User: The target is a DUF3617 domain-containing protein from an unclassified Sphingomonas: MNRIALAPIALAFALAACNQGPSVSLTNASPEEVAKAVDKAGANQKMKPGQWELKLEVIEIEGPGITPDMQAAMKAQGSRTDSKCVTKEDVDKPMSEILAGAPSSQCKFSKYSIQGGKVESEMSCPGPGGAMTIKSDATYTDESITAVAETNMTMPTGKAHSKMRISGKRTGECTTPAAPAKK

The starting design is a 70-residue minibinder: DEEEDEETEEEIREFFRKFNELMDKAQEEGSFAGVLEGMLDLMKEHPPSGPMQFLFYFSLAMAFVYAFLL

What is the site like?

Reply: Target strands present nonpolar residues such as Leu56, Ile61, Met164 and Ile166, bordered by helices and loops bearing Met70, Met74, Ile98 and Pro103. Every structure and binding effect here is computed, not measured.

User: Characterise the effect of changing binder phenylalanine 54 to tyrosine and leucine 70 to serine.

Reply: Unfavourable: predicted binding suffers. Both replacements add polarity, but neither design is placed reliably on the target, so contacts cannot say why. The start remains the running best.

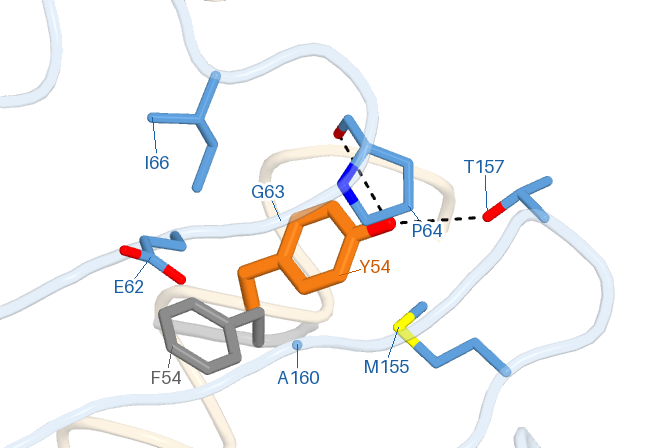
Phenylalanine 54 to tyrosine near target Ile66 and Met155, with the old side chain gray, the new one orange and target residues blue. Dashes in these pictures mark polar contacts in a single prediction; the text follows the consensus of the predictions, so the two can differ.

User: Could aspartate 5 to threonine, arginine 13 to valine, phenylalanine 16 to tyrosine and asparagine 20 to glutamine cost the binder some grip?

Reply: No, the predicted grip stays about as before. This first-helix mutant still has no trustworthy binding position and is set aside.

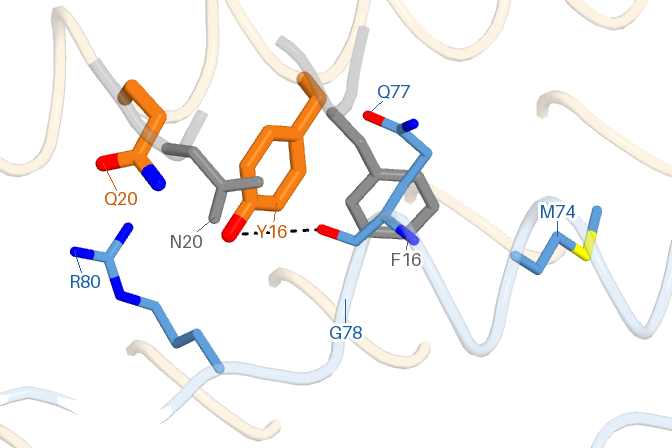
Phenylalanine 16 to tyrosine and asparagine 20 to glutamine, near target Met74, Gln77 and Arg80.

User: Do glutamine 27 to histidine and phenylalanine 68 to glutamine reduce affinity?

Reply: No, they leave predicted affinity roughly as is. With these first- and third-helix replacements, the docking remains too uncertain to interpret. Neither is kept.

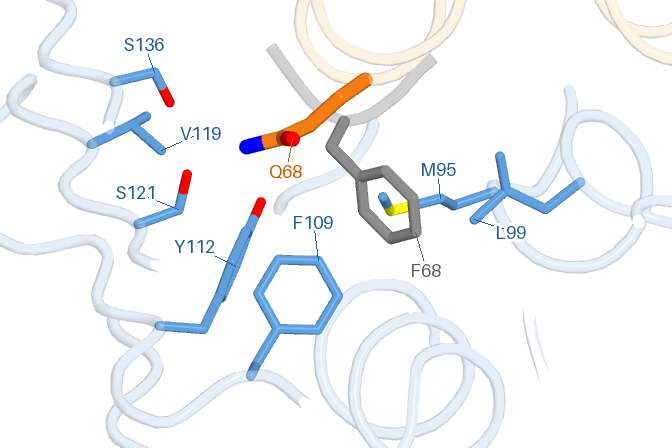
Phenylalanine 68 to glutamine, near target Met95, Leu99 and Phe109.

User: Indicate whether glutamine 27 to leucine with phenylalanine 64 to tyrosine raises, lowers or preserves binding.

Reply: It raises predicted binding, and a credible complex emerges. Binder Leu27 rests against target Asp82 and makes a backbone hydrogen bond to Lys84, while third-helix Tyr64 meets target Ser104 and Met123. Anchoring two helices may settle the binder, though neither replacement can be credited alone. This becomes the running best.

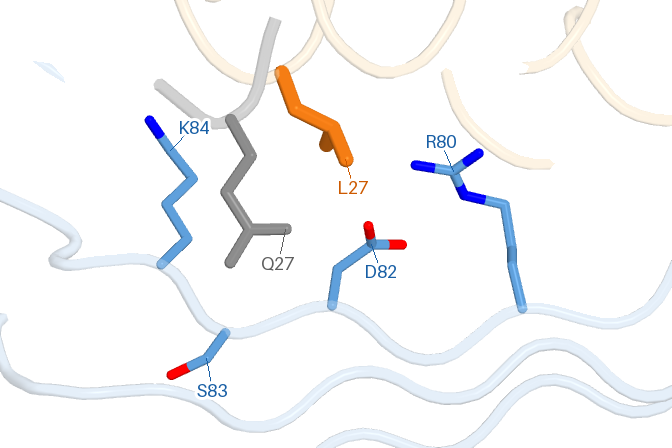
Glutamine 27 to leucine, near target Asp82 and Lys84.

User: Characterise the effect of aspartate 5 to glutamate, glycine 30 to leucine, phenylalanine 54 to leucine and leucine 60 to tyrosine.

Reply: Favourable: modelled binding improves, and all four carry forward. In the binder's loop, Gly30 only grazes target Lys93 and Ile98, whereas Leu30 lies against both and Asp90, with a backbone hydrogen bond to Lys93. Third-helix Leu54 retains target Ile66, Met155 and Ala160, trading Ile61 and Met153 for Gly63. Binder Glu5 reaches target Asp69 despite their like charges, and binder Tyr60 brushes target Pro103. The added loop packing is a plausible but unisolated cause.

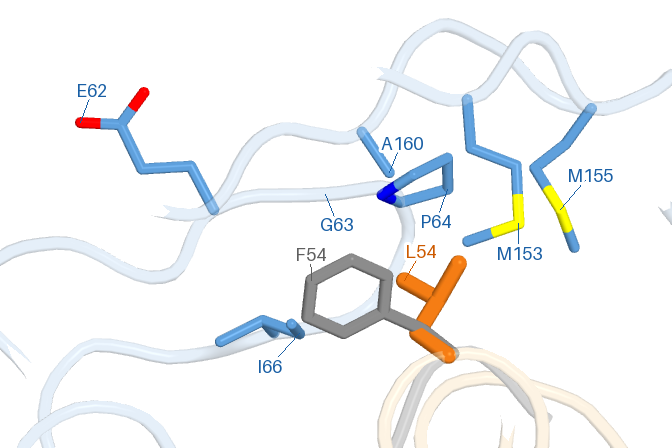
Phenylalanine 54 to leucine, near target Ile66, Met155 and Ala160.

User: Could methionine 62 to valine loosen the grip?

Reply: No, the predicted grip tightens, and this mutant is the new running best. Either third-helix side chain touches target Leu56 and Met164, but with valine, binder Phe58 gains target Val58 and Met164, and binder Leu54 gains target Ile61. The shorter side chain probably lets its neighbours sit closer.

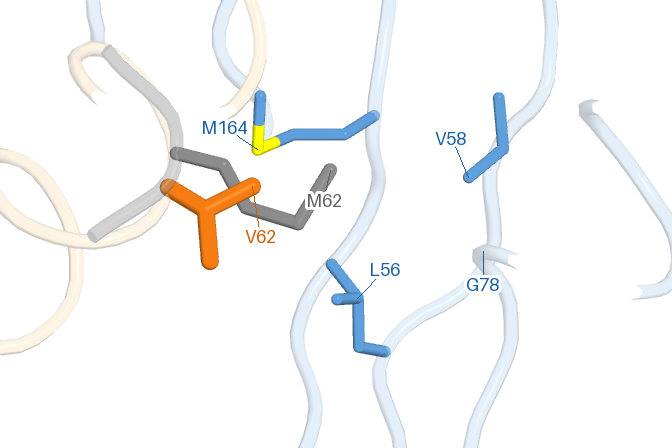
Methionine 62 to valine, near target Leu56 and Met164.

User: Do phenylalanine 16 to tyrosine and glutamate 28 to aspartate reduce affinity?

Reply: No, computed affinity is about the same, so neither is adopted. Both rings lie along target Met74, Gln77 and Gly78. Binder position 28 loses target Ala179 but keeps its backbone hydrogen bond to Lys84, which should depend little on side-chain length.

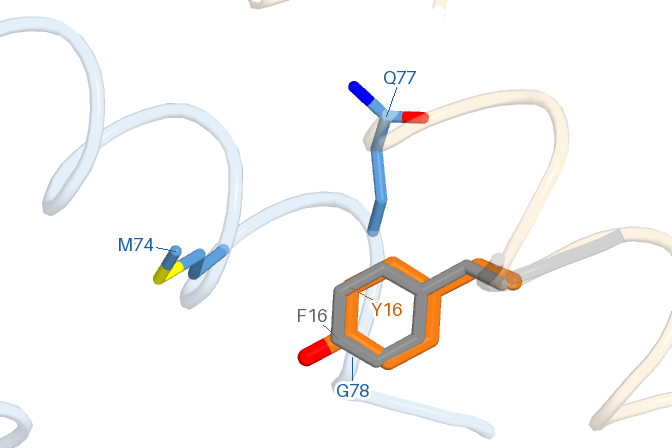
Phenylalanine 16 to tyrosine, near target Met74, Gln77 and Gly78.

User: Indicate whether threonine 8 to aspartate with phenylalanine 16 to arginine raises, lowers or preserves binding.

Reply: It lowers predicted binding sharply. Asp8 gives up threonine's contact with target Met70. Arg16 hydrogen-bonds to target Gln77 but leaves Met74 and Gly78, and binder Ile12 loses both methionines. Charged groups seem poorly suited to this greasy patch. The running best stands.

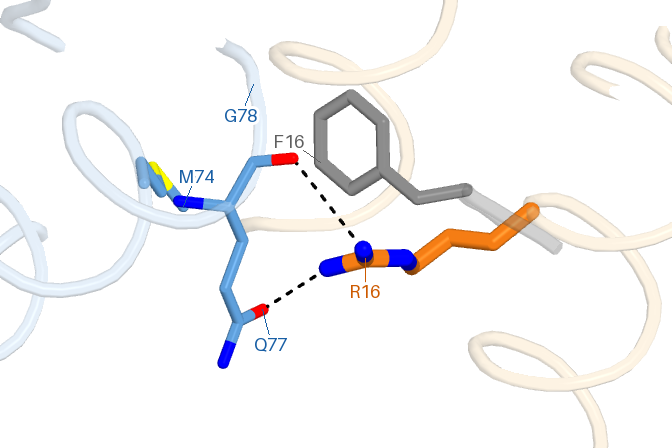
Phenylalanine 16 to arginine, near target Met74 and Gln77.

User: Characterise the effect of glutamate 9 to leucine and phenylalanine 58 to leucine.

Reply: Neutral: predicted binding is essentially unaltered. First-helix Leu9 reaches target Asp69 and Met70, where glutamate has no lasting contact. However, binder Phe58 sits against target Val58, Ile61 and Met164, while the smaller leucine only skims that area. A gain and a loss may cancel, and the mutant is set aside.

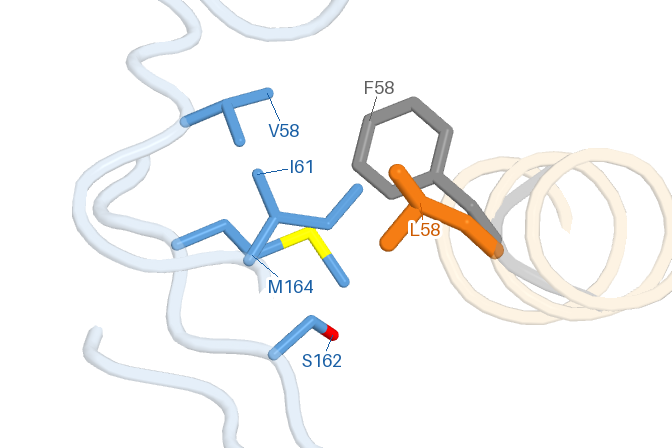
Phenylalanine 58 to leucine, near target Val58, Ile61 and Met164.

User: Could tyrosine 64 to methionine and phenylalanine 68 to tyrosine cost some grip?

Reply: No, the modelled grip stays much as before. Met64 keeps target Met123 and adds Ser104. Tyr68 occupies the same pocket as phenylalanine, among target Pro31, Val34, Met95, Leu99, Phe109 and Tyr112. Bulky, largely nonpolar substitutes appear tolerated, but neither carries forward.

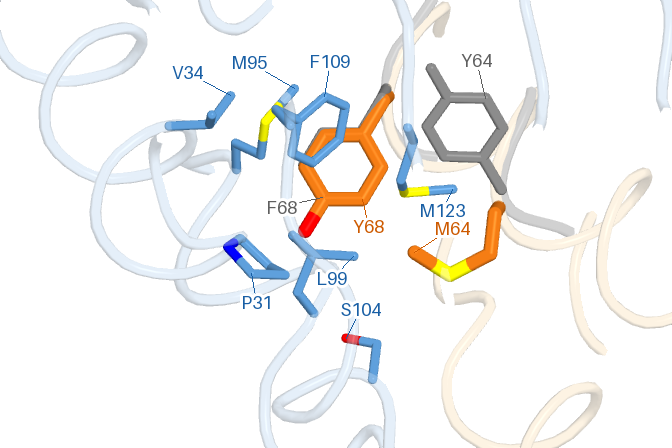
Phenylalanine 68 to tyrosine and tyrosine 64 to methionine, near target Leu99, Phe109 and Met123.

User: Do leucine 54 to phenylalanine, tyrosine 60 to leucine, valine 62 to methionine and tyrosine 64 to phenylalanine reduce affinity?

Reply: Yes, these reversions reduce predicted affinity and are dropped. Phe54 touches more of the target, including Met74, but binder Phe16 loses that methionine and binder Pro51 loses target Ile66. Leu60 loses a faint contact with target Met132, while positions 62 and 64 keep their partners. Extra bulk may displace neighbours.

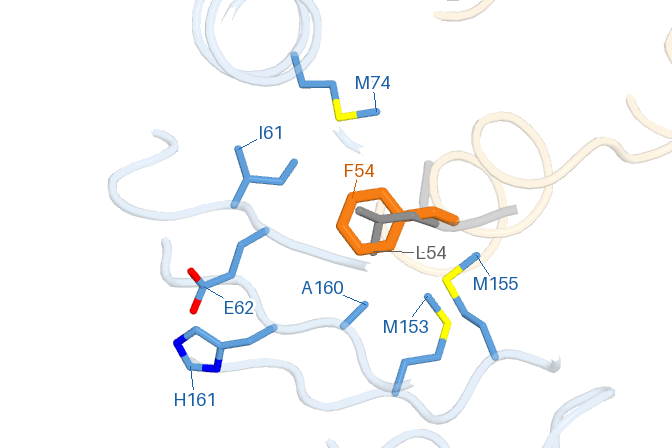
Leucine 54 to phenylalanine, near target Ile61, Met74 and Met153.

User: Indicate whether glutamate 9 to leucine with leucine 36 to phenylalanine raises, lowers or preserves binding.

Reply: It raises computed binding, and both join the running best. Leu9 again finds target Asp69 and Met70, now with binder Phe58 intact. On the second helix, Phe36 presses against target Ala102 and Pro103, which leucine hardly reaches. Aromatic rings stack well on proline, so both replacements may contribute.

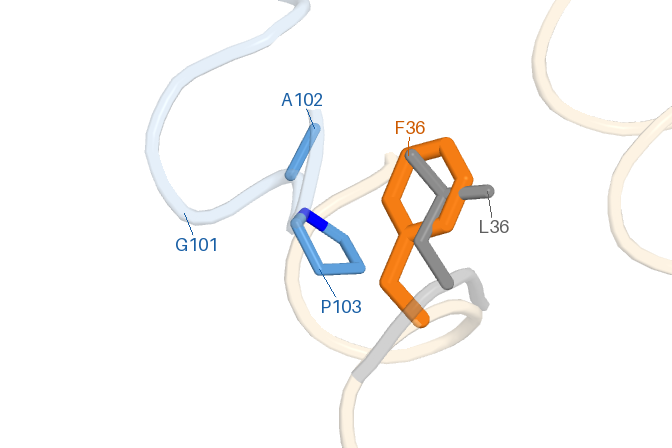
Leucine 36 to phenylalanine, near target Ala102 and Pro103.

User: Characterise the effect of leucine 27 to alanine and alanine 33 to arginine.

Reply: Unfavourable: predicted binding suffers, so neither stays. Ala27 keeps the backbone hydrogen bond to target Lys84 but loses Asp82. Second-helix Arg33 leans on target Ala100 and Gly101, which alanine only brushes. Farther away, binder Leu69 loses target Ala147 and Ile166. Lost packing or a shift caused by arginine's bulk could be responsible.

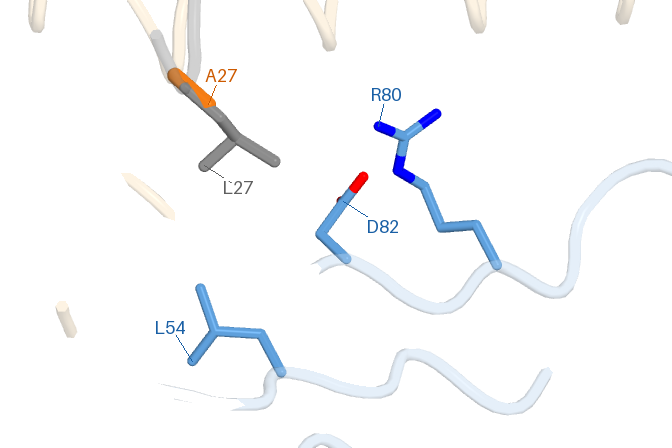
Leucine 27 to alanine, near target Arg80 and Asp82.

User: Could glycine 50 to alanine and glutamine 53 to leucine weaken the grip?

Reply: No, the predicted grip tightens, and both are kept. Early in the third helix, Gly50 grazes target Met155, and alanine adds light touches on Pro64 and Thr157. Leu53, like glutamine, contacts target Met155. Alanine may steady the helix, and leucine may better match that nonpolar partner. Binder Tyr64 also gains target Cys125 and Met132.

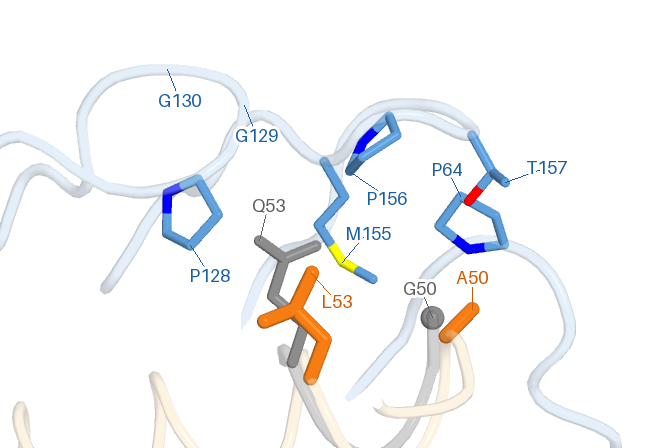
Glutamine 53 to leucine and glycine 50 to alanine, near target Pro64, Met155 and Thr157.

User: Do serine 49 to threonine and phenylalanine 58 to methionine reduce affinity?

Reply: Yes, they reduce expected affinity, leaving the running best unchanged. Loop position 49 has no stable target contact either way. Met58 keeps target Val58 and Ile61 but trades Met164 for Ser162. A flexible chain may cover these strands less well than a ring, though threonine could also matter.

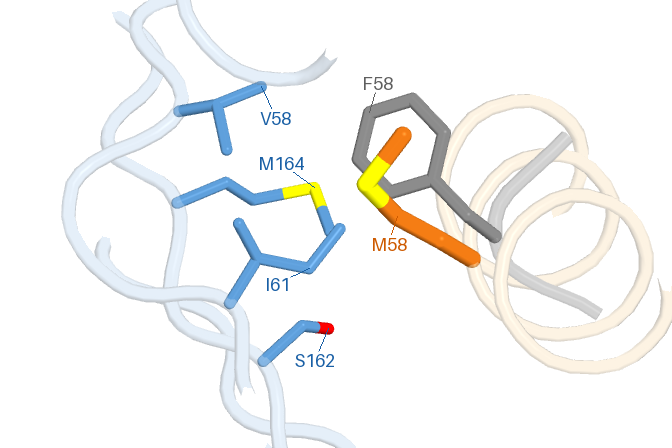
Phenylalanine 58 to methionine, near target Val58, Ser162 and Met164.

User: Indicate whether phenylalanine 16 to tyrosine with leucine 69 to asparagine raises, lowers or preserves binding.

Reply: It lowers predicted binding and is not kept. Tyr16 retains the ring's contacts and adds a hydrogen bond to the backbone of target Met74. At the third helix's end, Asn69 loses target Ile145 and Ile166, keeping Ala147 and gaining Ala138. Since Tyr16 appears tolerated in earlier mutants, the polar amide on a nonpolar surface is the likelier cause.

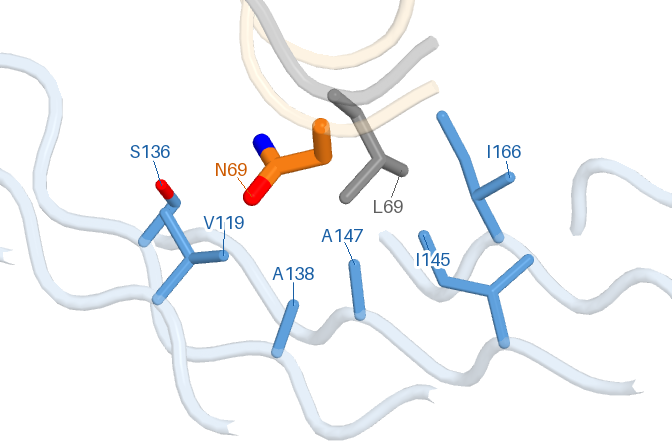
Leucine 69 to asparagine, near target Ile145, Ala147 and Ile166.

User: Which design is best overall?

Reply: The one completed by Ala50 and Leu53, which has a confidently modelled interface and is predicted to bind far better than the start: DEEEEEETLEEIREFFRKFNELMDKALEELSFAGVFEGMLDLMKEHPPSAPMLLLFYFSYAVAYVYAFLL

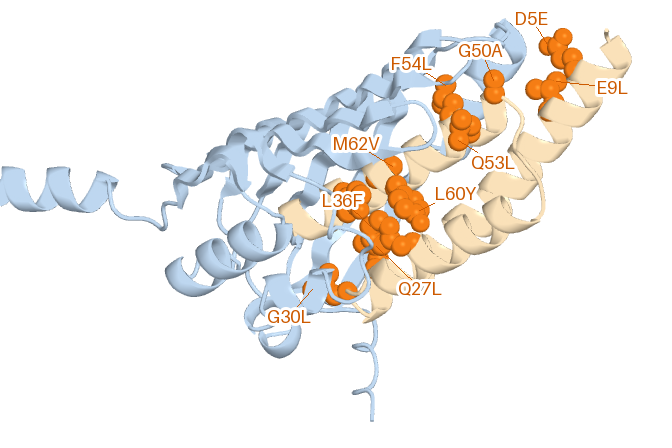
The whole final complex, with the target pale blue, the binder pale orange and side chains that differ from the start as orange spheres.

User: What does this target want from a binder?

Reply: The predictions favour a largely nonpolar third helix along the target's strands. That means leucines at 53 and 54 by target Met155, phenylalanine at 58 and compact valine at 62 by target Met164, tyrosine or methionine at 64, an aromatic ring at 68 and leucine at 69.

On the flanks, they favour Leu9, Ile12 and an aromatic residue at 16 over target Met70 and Met74, leucines at 27 and 30, and Phe36 against target Pro103. Binder Asn20 and Asp24 supply polar partners for target Arg80.

They argue against charges at 8 and 16, a polar residue at 69, alanine at 27 with arginine at 33, and giving up the ring at 58. Only Val62 is tested alone, so the other preferences are inferred from combined replacements and modelled contacts.